# A nanobody against a protease inhibitor I42 family protein, swap by swap

The target, a protease inhibitor I42 family protein: MRRFLCCCIAAFGLSPNCWADKVLTQLEHQKTVVLKPKESLTVKLPTNPSTGYLWFLESSDTQADTLQLTQDWKFIPRDKNQRQPIGDTTWRFTAKQAGEVTLRFIYRKPWQGPEIEPLDIREYRLVVSEQG

The starting nanobody (VHH): EVQLVESGGGLVQPGGSLRLSCAASGFTDDKYIMGWFRQAPGQEREFVALITWLFGIADYSDSAKGRFTISRDNAKNTVYLQMNSLKPEDTGVYFCAANSLYRGGRKPEAYAYWGQGTQVTVSS

In silico complex, binder last:
């Protein structure tokens, strides 16, 4: 140790992240999730790009002090050997100051404007609260 | 700065083929959408085709469907418009356009960057 056996140490079965990100999928739609400052959050949404539909994050300027976007969207294929693979679109955030943020993701074709109703919506209410 | 340079325009007989190229520079990532628009004399710019850079998702105007094919070569930062079965009504100046994937669309107003245009004339 020598001082702290933090993060991926001696304990068998631990993942590389000793304090794994909270992960939100389509299943957590409209749920409230509590975060501590400096805690990381991943949003992971199933995506089939061959359909022409992609997930887009609607930005909110009121979120900047509470929740920081640390990785803009990234597509992670489930089978890297497929030419046009199905996979997940991911975003990563880090909680900052105490507060409340609603994240809203919309599923639409890239060329559709606001006059066309998106095919799907996922919303998450995030509450960042200090640890005592 | 994003810069777009079109080439490949010219004079062609009805029924002929032509391939337009748009060389792009200044992209900071792969999250762009690119499109082709055309403008006949006295007309507004008209959507022809678009393609997303990362996934190659393409869309076409009704007049282009079945005759035109948009493609991209990511290694060369170039978008192509293969135009087959050309008709006199395809005559016009063809413009390459680009924007962030989040802001792209079929309307010219959705695009922040434009090339100079290349003339296509379909005449017997």
């Amino acid at each position: 140790m020598r001082r702290f056996l933090c993060c991926c140490i001696a304990a068998f079965g631990l993942s590389p992240n000793c304090w794994a990100d909270k992960v939100l999928t389509q299943l957590e739609h409209q749920k409230t999730v509590v975060l501590k400052p400096k805690e990381s959050l991943t949003v992971k949404l199933p995506t089939n790009p061959s359909t022409g539909y992609l997930w887009f994050l609607e930005s909110s300027d009121t979120q900047a002090d509470t929740l920081q976007l640390t990785q803009d969207w990234k597509f992670i294929p489930r089978d890297k050997n497929q030419r046009q693979p199905i996979g997940d679109t991911t975003w990563r955030f880090t909680a900052k100051q105490a507060g409340e943020v609603t994240l809203r993701f919309i599923y639409r074709k890239p060329w559709q404007g606001p006059e066309i109703e998106p095919l799907d919506i996922r919303e998450y209410r995030l509450v960042v609260s200090e640890q005592g | 700065e994003v810069q777009l340079v079109e080439s490949g325009g010219g004079l062609v007989q009805p029924g002929g083929s032509l391939r337009l190229s748009c060389a792009a520079s200044g992209f900071t990532d792969d999250k762009y959408i690119m499109g082709w628009f055309r403008q006949a004399p006295g007309q507004e710019r008209e959507f022809v085709a678009l393609i997303t850079w990362l996934f190659g998702i393409a869309d076409y105007s009704d007049s282009a469907k079945g005759r035109f094919t948009i493609s991209r070569d990511n290694a060369k930062n170039t978008v192509y418009l293969q135009m087959n079965s050309l008709k006199p009504e395809d005559t016009g100046v063809y413009f390459c356009a680009a924007n962030s994937l989040y802001r792209g669309g079929r309307k010219p107003e959705a695009y922040a960057y434009w090339g100079q245009g290349t003339q296509v004339t379909v005449s017997s």

The site is largely aromatic and hydrophobic. Target Leu54, Phe56, Phe75 and Arg108 lie in strands, Pro49 in a helix, and Gly52, Asp72, Trp73, Pro110 and Trp111 in loops. The nanobody meets them with its binding loops, CDR1, CDR2 and CDR3. Numbering is sequential along each chain, with no antibody scheme applied.

All structures here are modelled, and the effects on binding are estimates that no experiment has checked. Each trial makes one or more swaps in the template, meaning the best design so far, and is compared with it.

## CDR2 and its neighbors at the target's tryptophans

Trial 1 combines p.Ile57Glu and p.Asp59Ile in CDR2 and is predicted to weaken binding. In the template, binder Ile57 rests against target Gly52, Leu54 and Trp111, while binder Asp59 touches and hydrogen-bonds to that same tryptophan. The variant cannot be placed reliably, so its contacts are unknown. Burying a charge in a nonpolar spot and removing a hydrogen-bond acceptor could each be costly. The template stays as it is.

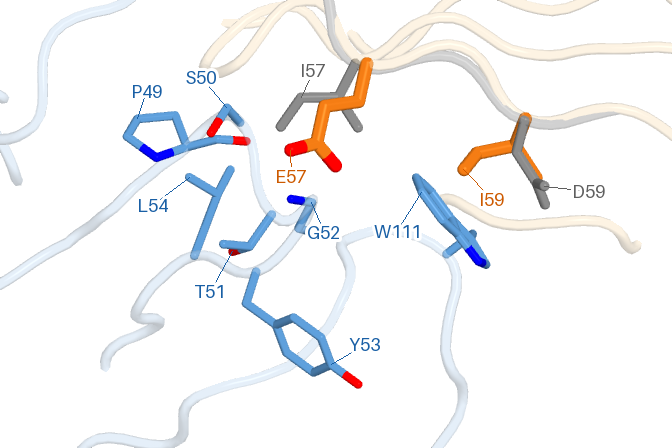
The swaps p.Ile57Glu and p.Asp59Ile are laid onto the template's pose, with old side chains gray, new ones orange, and target residues including Gly52, Leu54 and Trp111 blue. The close-ups each come from a single predicted structure, whose polar contacts are dashed; only those that persist from model to model count as bonds in the text.

In trial 2, p.Phe55Gly in CDR2 comes with p.Tyr102Asn in CDR3, and computed binding goes down. Binder Phe55 sits among target Pro49, Leu54, Trp73 and Phe75. Binder Tyr102 lies against target Phe56 and Trp73 and hydrogen-bonds to Asp72 and Trp73. With both rings gone, no dependable pose emerges. Lost hydrophobic surface is a likely cause, though the two swaps cannot be judged separately. Neither is kept.

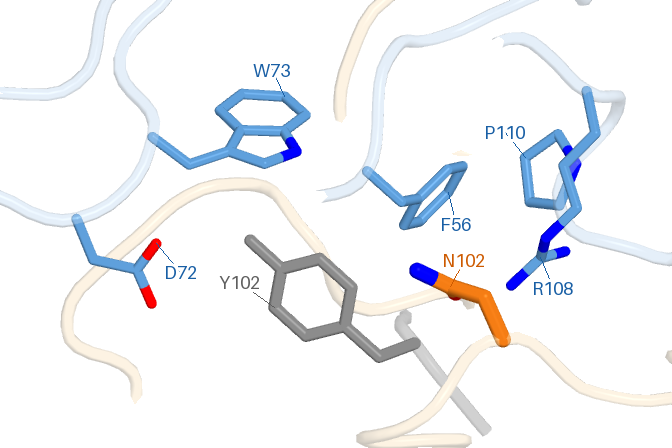
The swap p.Tyr102Asn is shown with target Phe56, Asp72 and Trp73.

Trial 3 makes p.Phe55Tyr alone, which is expected to reduce affinity. Tyrosine keeps the ring that meets target Pro49, Leu54, Trp73 and Phe75, but adds a hydroxyl. This pocket may lack the room or a polar partner for it, although the variant's placement is too uncertain to show that. The template retains Phe55.

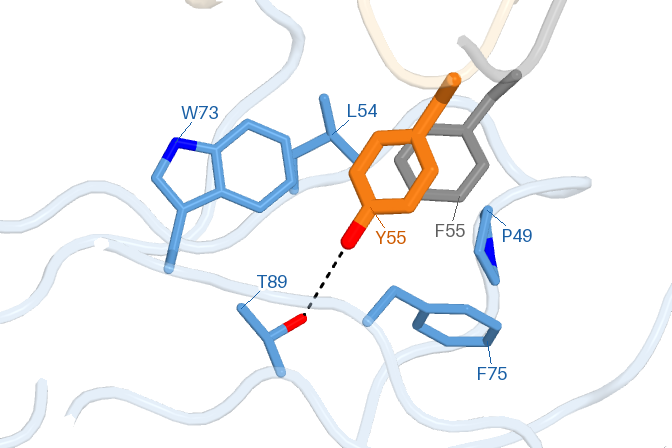
Target Pro49, Leu54, Trp73 and Phe75 are drawn around p.Phe55Tyr.

The swap in trial 4, p.Asp59Pro, is predicted to be harmful. Proline cannot reproduce the aspartate side chain's hydrogen bond to target Trp111, and it also restricts the backbone. Either could matter, and there is no trustworthy pose to distinguish them. Binder Asp59 stays.

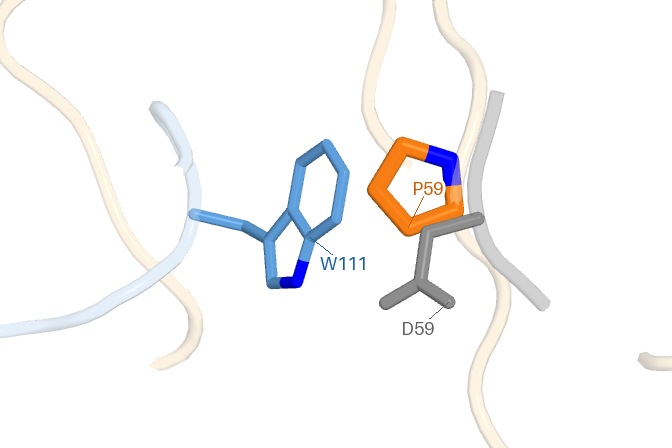
The swap p.Asp59Pro appears beside target Trp111.

Trial 5 introduces p.Leu54Ile in the binder's CDR2 and is expected to enhance affinity greatly. Both the old and the new side chain lean on target Trp73, so the contacts do not explain the gain. Isoleucine branches closer to the backbone and might steady the loop next to binder Phe55. This variant becomes the template.

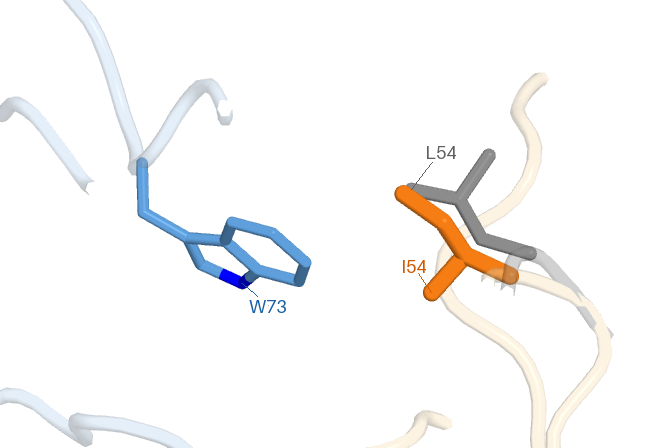
The binder swap p.Leu54Ile appears beside target Trp73.

## CDR3 and the flanking loops

With p.Tyr102Arg in trial 6, computed binding is about unchanged. The tyrosine's contacts with target Phe56, Asp72 and Trp73 give way to a hydrogen bond from arginine to the backbone of target Leu57. A long, flexible side chain can apparently compensate by finding another partner, which suggests that this position does not require a ring. The template keeps Tyr102.

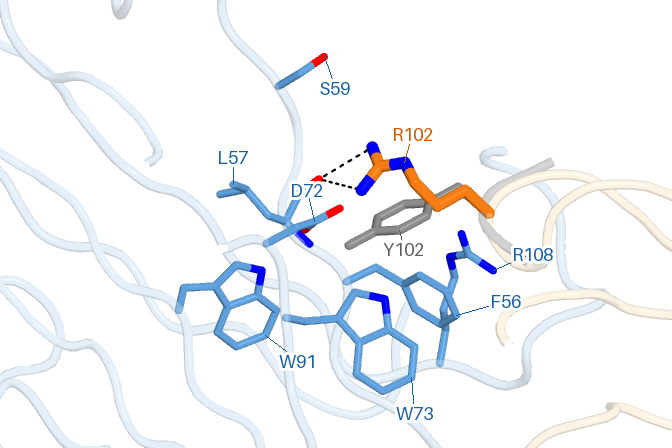
The swap p.Tyr102Arg is shown with target Phe56, Leu57, Asp72 and Trp73.

Trial 7 places p.Gly104Tyr in CDR3, and the modelled interaction gets weaker. Binder Gly104 only grazes target Pro110 and Trp111, whereas tyrosine reaches target Arg108, Gln112, Gly113 and Pro114. Added contact is therefore no guarantee of a gain. Glycine may permit a loop shape that a bulky residue disturbs, and it remains in the template.

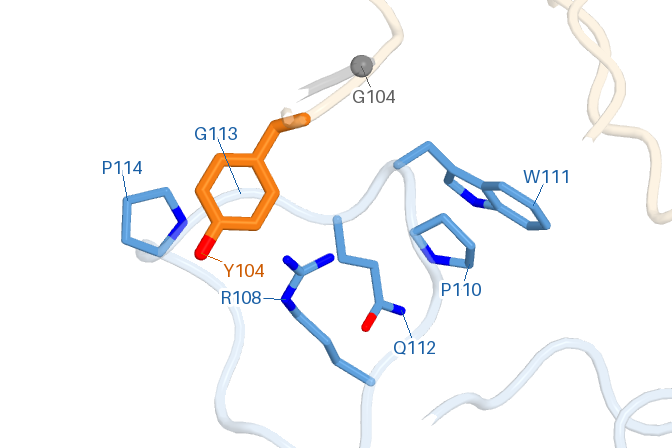
Target Arg108 and the stretch from Pro110 to Pro114 are drawn with p.Gly104Tyr.

Trial 8 pairs p.Lys31Ile in CDR1 with p.Ile57Tyr in CDR2 and is predicted to weaken binding sharply. Binder Lys31 lies along target Trp73 and hydrogen-bonds to its backbone, which an isoleucine side chain cannot do. Tyrosine may also be too large for the space binder Ile57 fills between target Gly52, Leu54 and Trp111. The variant has no reliable pose, and either swap could be responsible. Both are dropped.

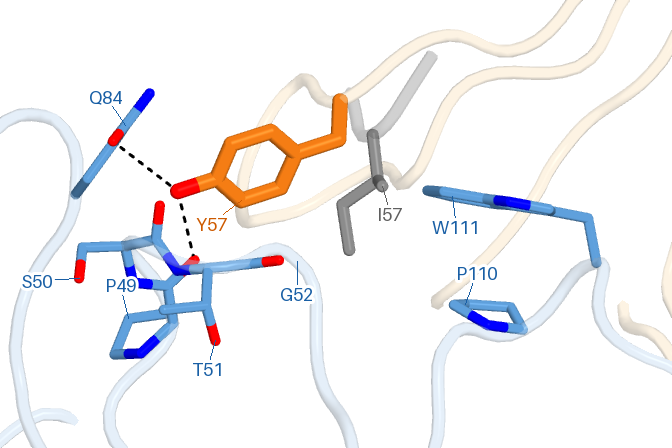
The swap p.Ile57Tyr is shown with target Pro49, Gly52, Pro110 and Trp111.

In trial 9, p.Leu101Ile in CDR3 is predicted to strengthen binding. Isoleucine touches target Phe56, Trp73 and Pro110, just as leucine does. The unchanged partners offer no explanation, though the different branching may fit these rings more closely. The template now carries Ile54 and Ile101.

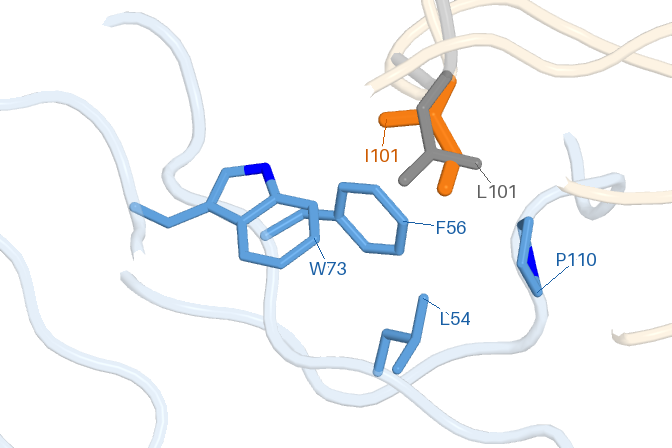
Target Leu54, Phe56, Trp73 and Pro110 are drawn around p.Leu101Ile.

Trial 10 applies p.Gly104Tyr to this updated template, and computed binding goes down. Glycine's light touch on target Pro110 and Trp111 is replaced by tyrosine contacts with Gln112, Gly113 and Pro114, this time without Arg108. The agreement with trial 7 suggests that tyrosine suits this part of the loop poorly with either side chain at binder position 101. The swap is set aside.

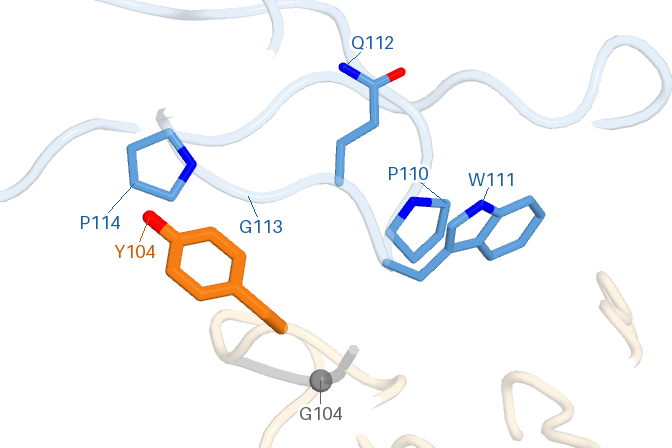
The swap p.Gly104Tyr appears with the target stretch from Pro110 to Pro114.

## From target Pro49 across to Trp111 and Phe56

Trial 11 makes p.Phe55Trp in CDR2, which is expected to reduce affinity substantially. Tryptophan meets the same target residues as phenylalanine: Pro49, Leu54, Trp73 and Phe75. The losses appear elsewhere, as binder Thr52 leaves target Pro110, binder Ile57 leaves target Leu54, and binder Ile101 leaves target Phe56. The larger ring seems to fit only by displacing other parts of the interface. Binder Phe55 is retained.

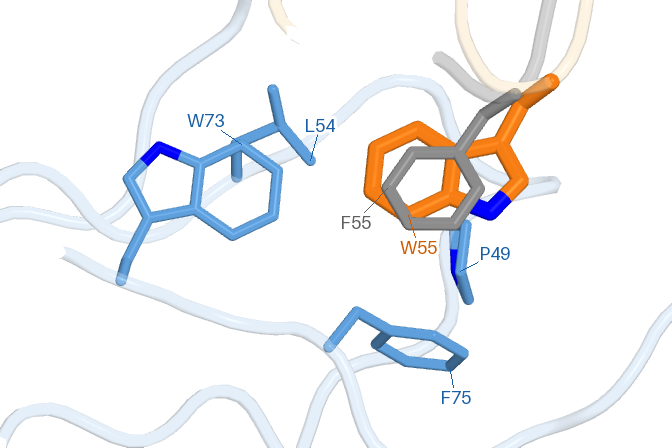
The swap p.Phe55Trp is shown among target Pro49, Leu54, Trp73 and Phe75.

The swap in trial 12, p.Ile57Val, is predicted to be harmless, with no clear benefit. The shorter side chain gives up target Gly52, Leu54 and Trp111 and touches Ser50 instead. Binder Thr52 moves from target Pro110 to Trp111, which binder Ile33 now also reaches, and binder Ile101 trades target Phe56 for Leu54. These gains and losses may roughly cancel. The template keeps Ile57.

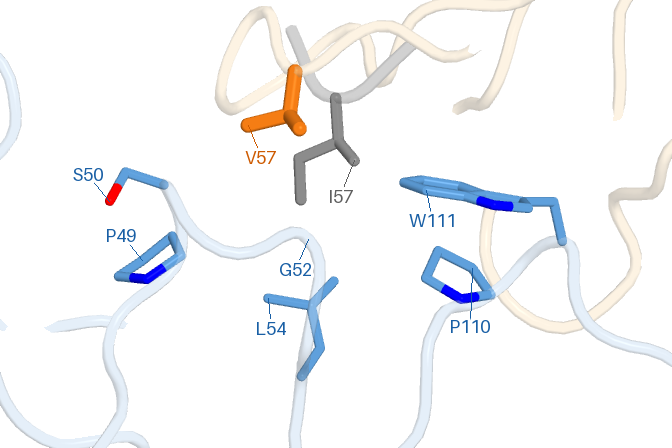
Target Ser50, Gly52, Leu54 and Trp111 are drawn with p.Ile57Val.

Trial 13 joins p.Asp59Ala with p.Gly104Tyr, and the modelled interaction gets weaker. Alanine still touches target Trp111 but loses the hydrogen bond, while tyrosine lies against target Gly113 and Pro114. Binder Gly105 gains a backbone-to-backbone hydrogen bond with target Trp111, and binder Tyr102 no longer rests on target Trp73. Because p.Gly104Tyr is unfavorable by itself, this result says little about alanine. Neither swap is carried forward.

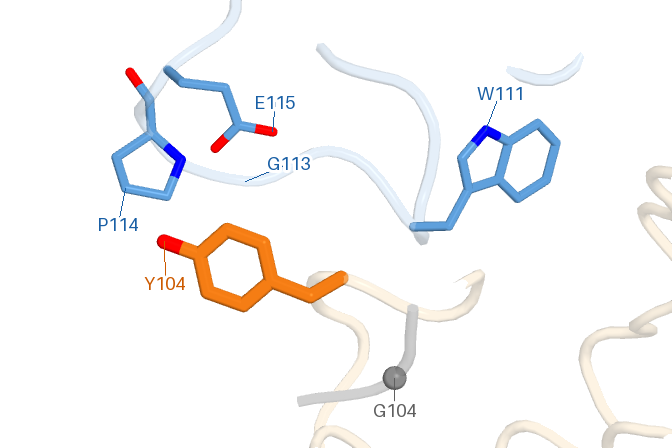
The swap p.Gly104Tyr is shown near target Trp111, Gly113, Pro114 and Glu115, with the old binder laid onto the new pose.

Trial 14 joins p.Ile57Leu with p.Tyr102Glu, and the modelled interaction gets stronger. Leucine keeps the contacts with target Gly52, Leu54 and Trp111 and adds Pro110. In the current template, binder Tyr102 lies against target Phe56, Asp72 and Trp73, hydrogen-bonds to Asp72, and uses its backbone to bond with target Arg108. Glutamate preserves the Phe56 and Arg108 contacts and hydrogen-bonds to Trp73, but brings a negative charge close to that of Asp72.

Fuller hydrophobic packing, the bond to target Trp73, or both may outweigh this repulsion, so neither swap can take the credit alone. Both enter the template.

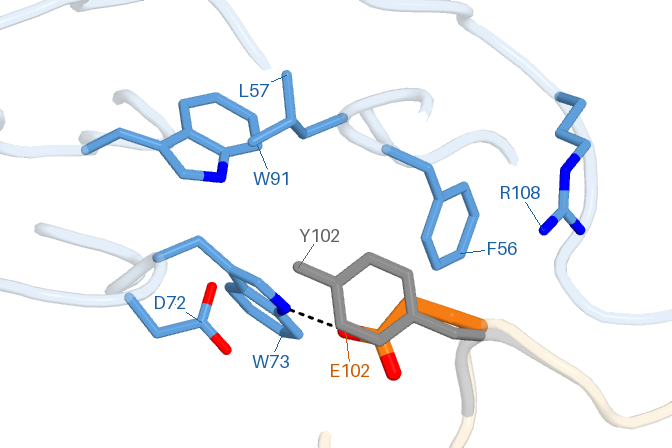
The swap p.Tyr102Glu is shown with target Phe56, Asp72, Trp73 and Arg108.

## The pocket around binder position 55

In trial 15, p.Phe55Met is predicted to weaken binding. Methionine still reaches target Pro49, Leu54 and Phe75, but loses Trp73. Hydrophobicity alone appears insufficient here, perhaps because a slender, flexible chain cannot span the pocket as a flat ring does. The template is unchanged.

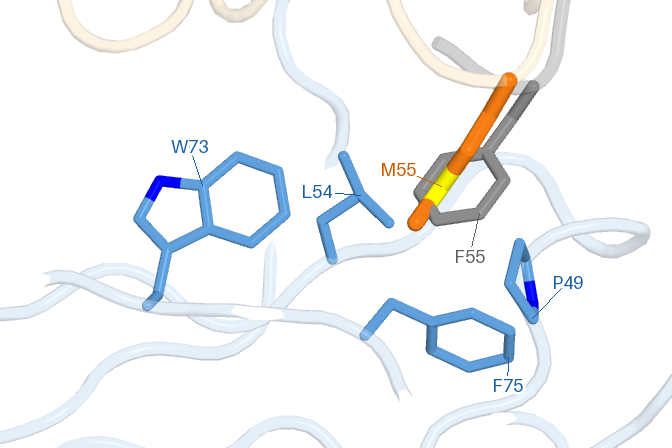
Target Pro49, Leu54, Trp73 and Phe75 are drawn around p.Phe55Met.

Trial 16 combines p.Phe55Ser and p.Asp59Trp, and computed binding goes down steeply. Serine offers a small polar group to the pocket that phenylalanine fills, while tryptophan puts a bulky ring in place of the aspartate that bonds to target Trp111. Two separate CDR2 footholds are plausibly disturbed at once, but the complex is too uncertain to reveal new contacts. Neither swap is kept.

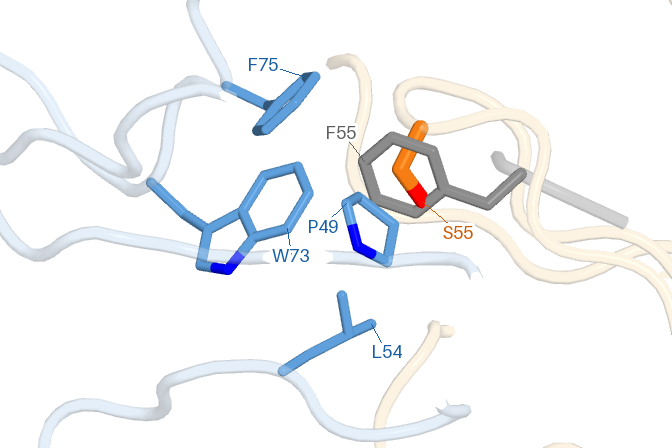
The swap p.Phe55Ser appears with target Pro49, Leu54, Trp73 and Phe75.

Trial 17 makes p.Phe55Gly together with p.Leu57Ile and is expected to reduce affinity greatly. Glycine leaves the pocket nearly empty, only brushing target Pro49. Isoleucine keeps all of leucine's partners and adds target Pro49, yet binder Ile101 loses target Phe56, and binder Glu102 loses its backbone bond to target Arg108. Given the other results at position 55, the missing ring is the likelier cause, although this trial does not isolate it. The template stands.

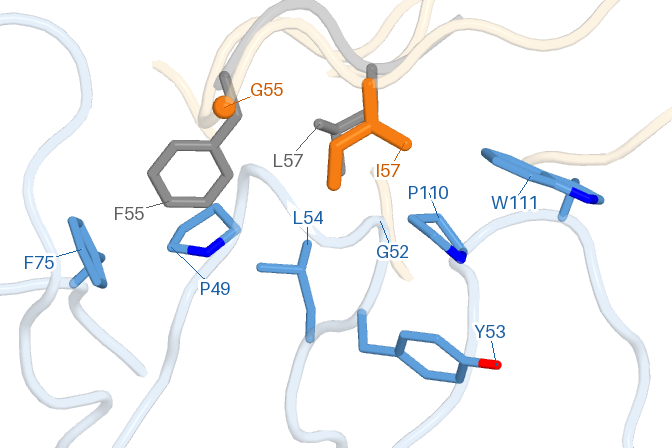
The swaps p.Phe55Gly and p.Leu57Ile are shown with target Pro49, Gly52, Leu54, Phe75, Pro110 and Trp111.

## The whole interface

The best design overall is the variant from trial 14, which carries p.Leu54Ile, p.Ile57Leu, p.Leu101Ile and p.Tyr102Glu. It is predicted to bind far more strongly than the starting nanobody, and its interface is modelled with confidence.

Its sequence: EVQLVESGGGLVQPGGSLRLSCAASGFTDDKYIMGWFRQAPGQEREFVALITWIFGLADYSDSAKGRFTISRDNAKNTVYLQMNSLKPEDTGVYFCAANSIERGGRKPEAYAYWGQGTQVTVSS

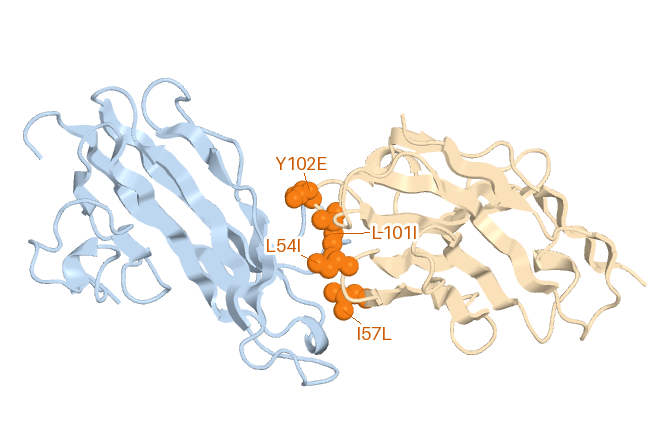
The whole final complex is shown with the target pale blue, the binder pale orange, and side chains that differ from the start as orange spheres.

The predictions favor a binder that covers this target's aromatic surface with closely fitted hydrophobic side chains. Binder position 55 gives the clearest case: phenylalanine spans target Pro49, Leu54, Trp73 and Phe75, and outperforms tyrosine, tryptophan and methionine. Isoleucine is preferred to leucine at binder position 54, against target Trp73, and at position 101, against target Phe56 and Pro110. Binder position 57 suits an aliphatic residue, with valine and isoleucine about equal and leucine present in the best design.

Around this core, the favored design hydrogen-bonds to the target's tryptophans. Binder Lys31 bonds to the backbone of target Trp73, and binder Asp59 bonds to target Trp111, which binder Leu50 and Arg106 also touch. The individual worth of those bonds remains uncertain. Binder position 102 is more permissive, accommodating tyrosine, arginine or, alongside Leu57, glutamate, each of which finds a hydrogen-bond partner.

The predictions argue against enlarging, shrinking or adding polarity to binder Phe55, against proline at position 59, and against tyrosine in place of Gly104. Charged or bulky aromatic residues at position 57 and large hydrophobic ones at 59 also look unpromising, though that evidence comes only from paired swaps.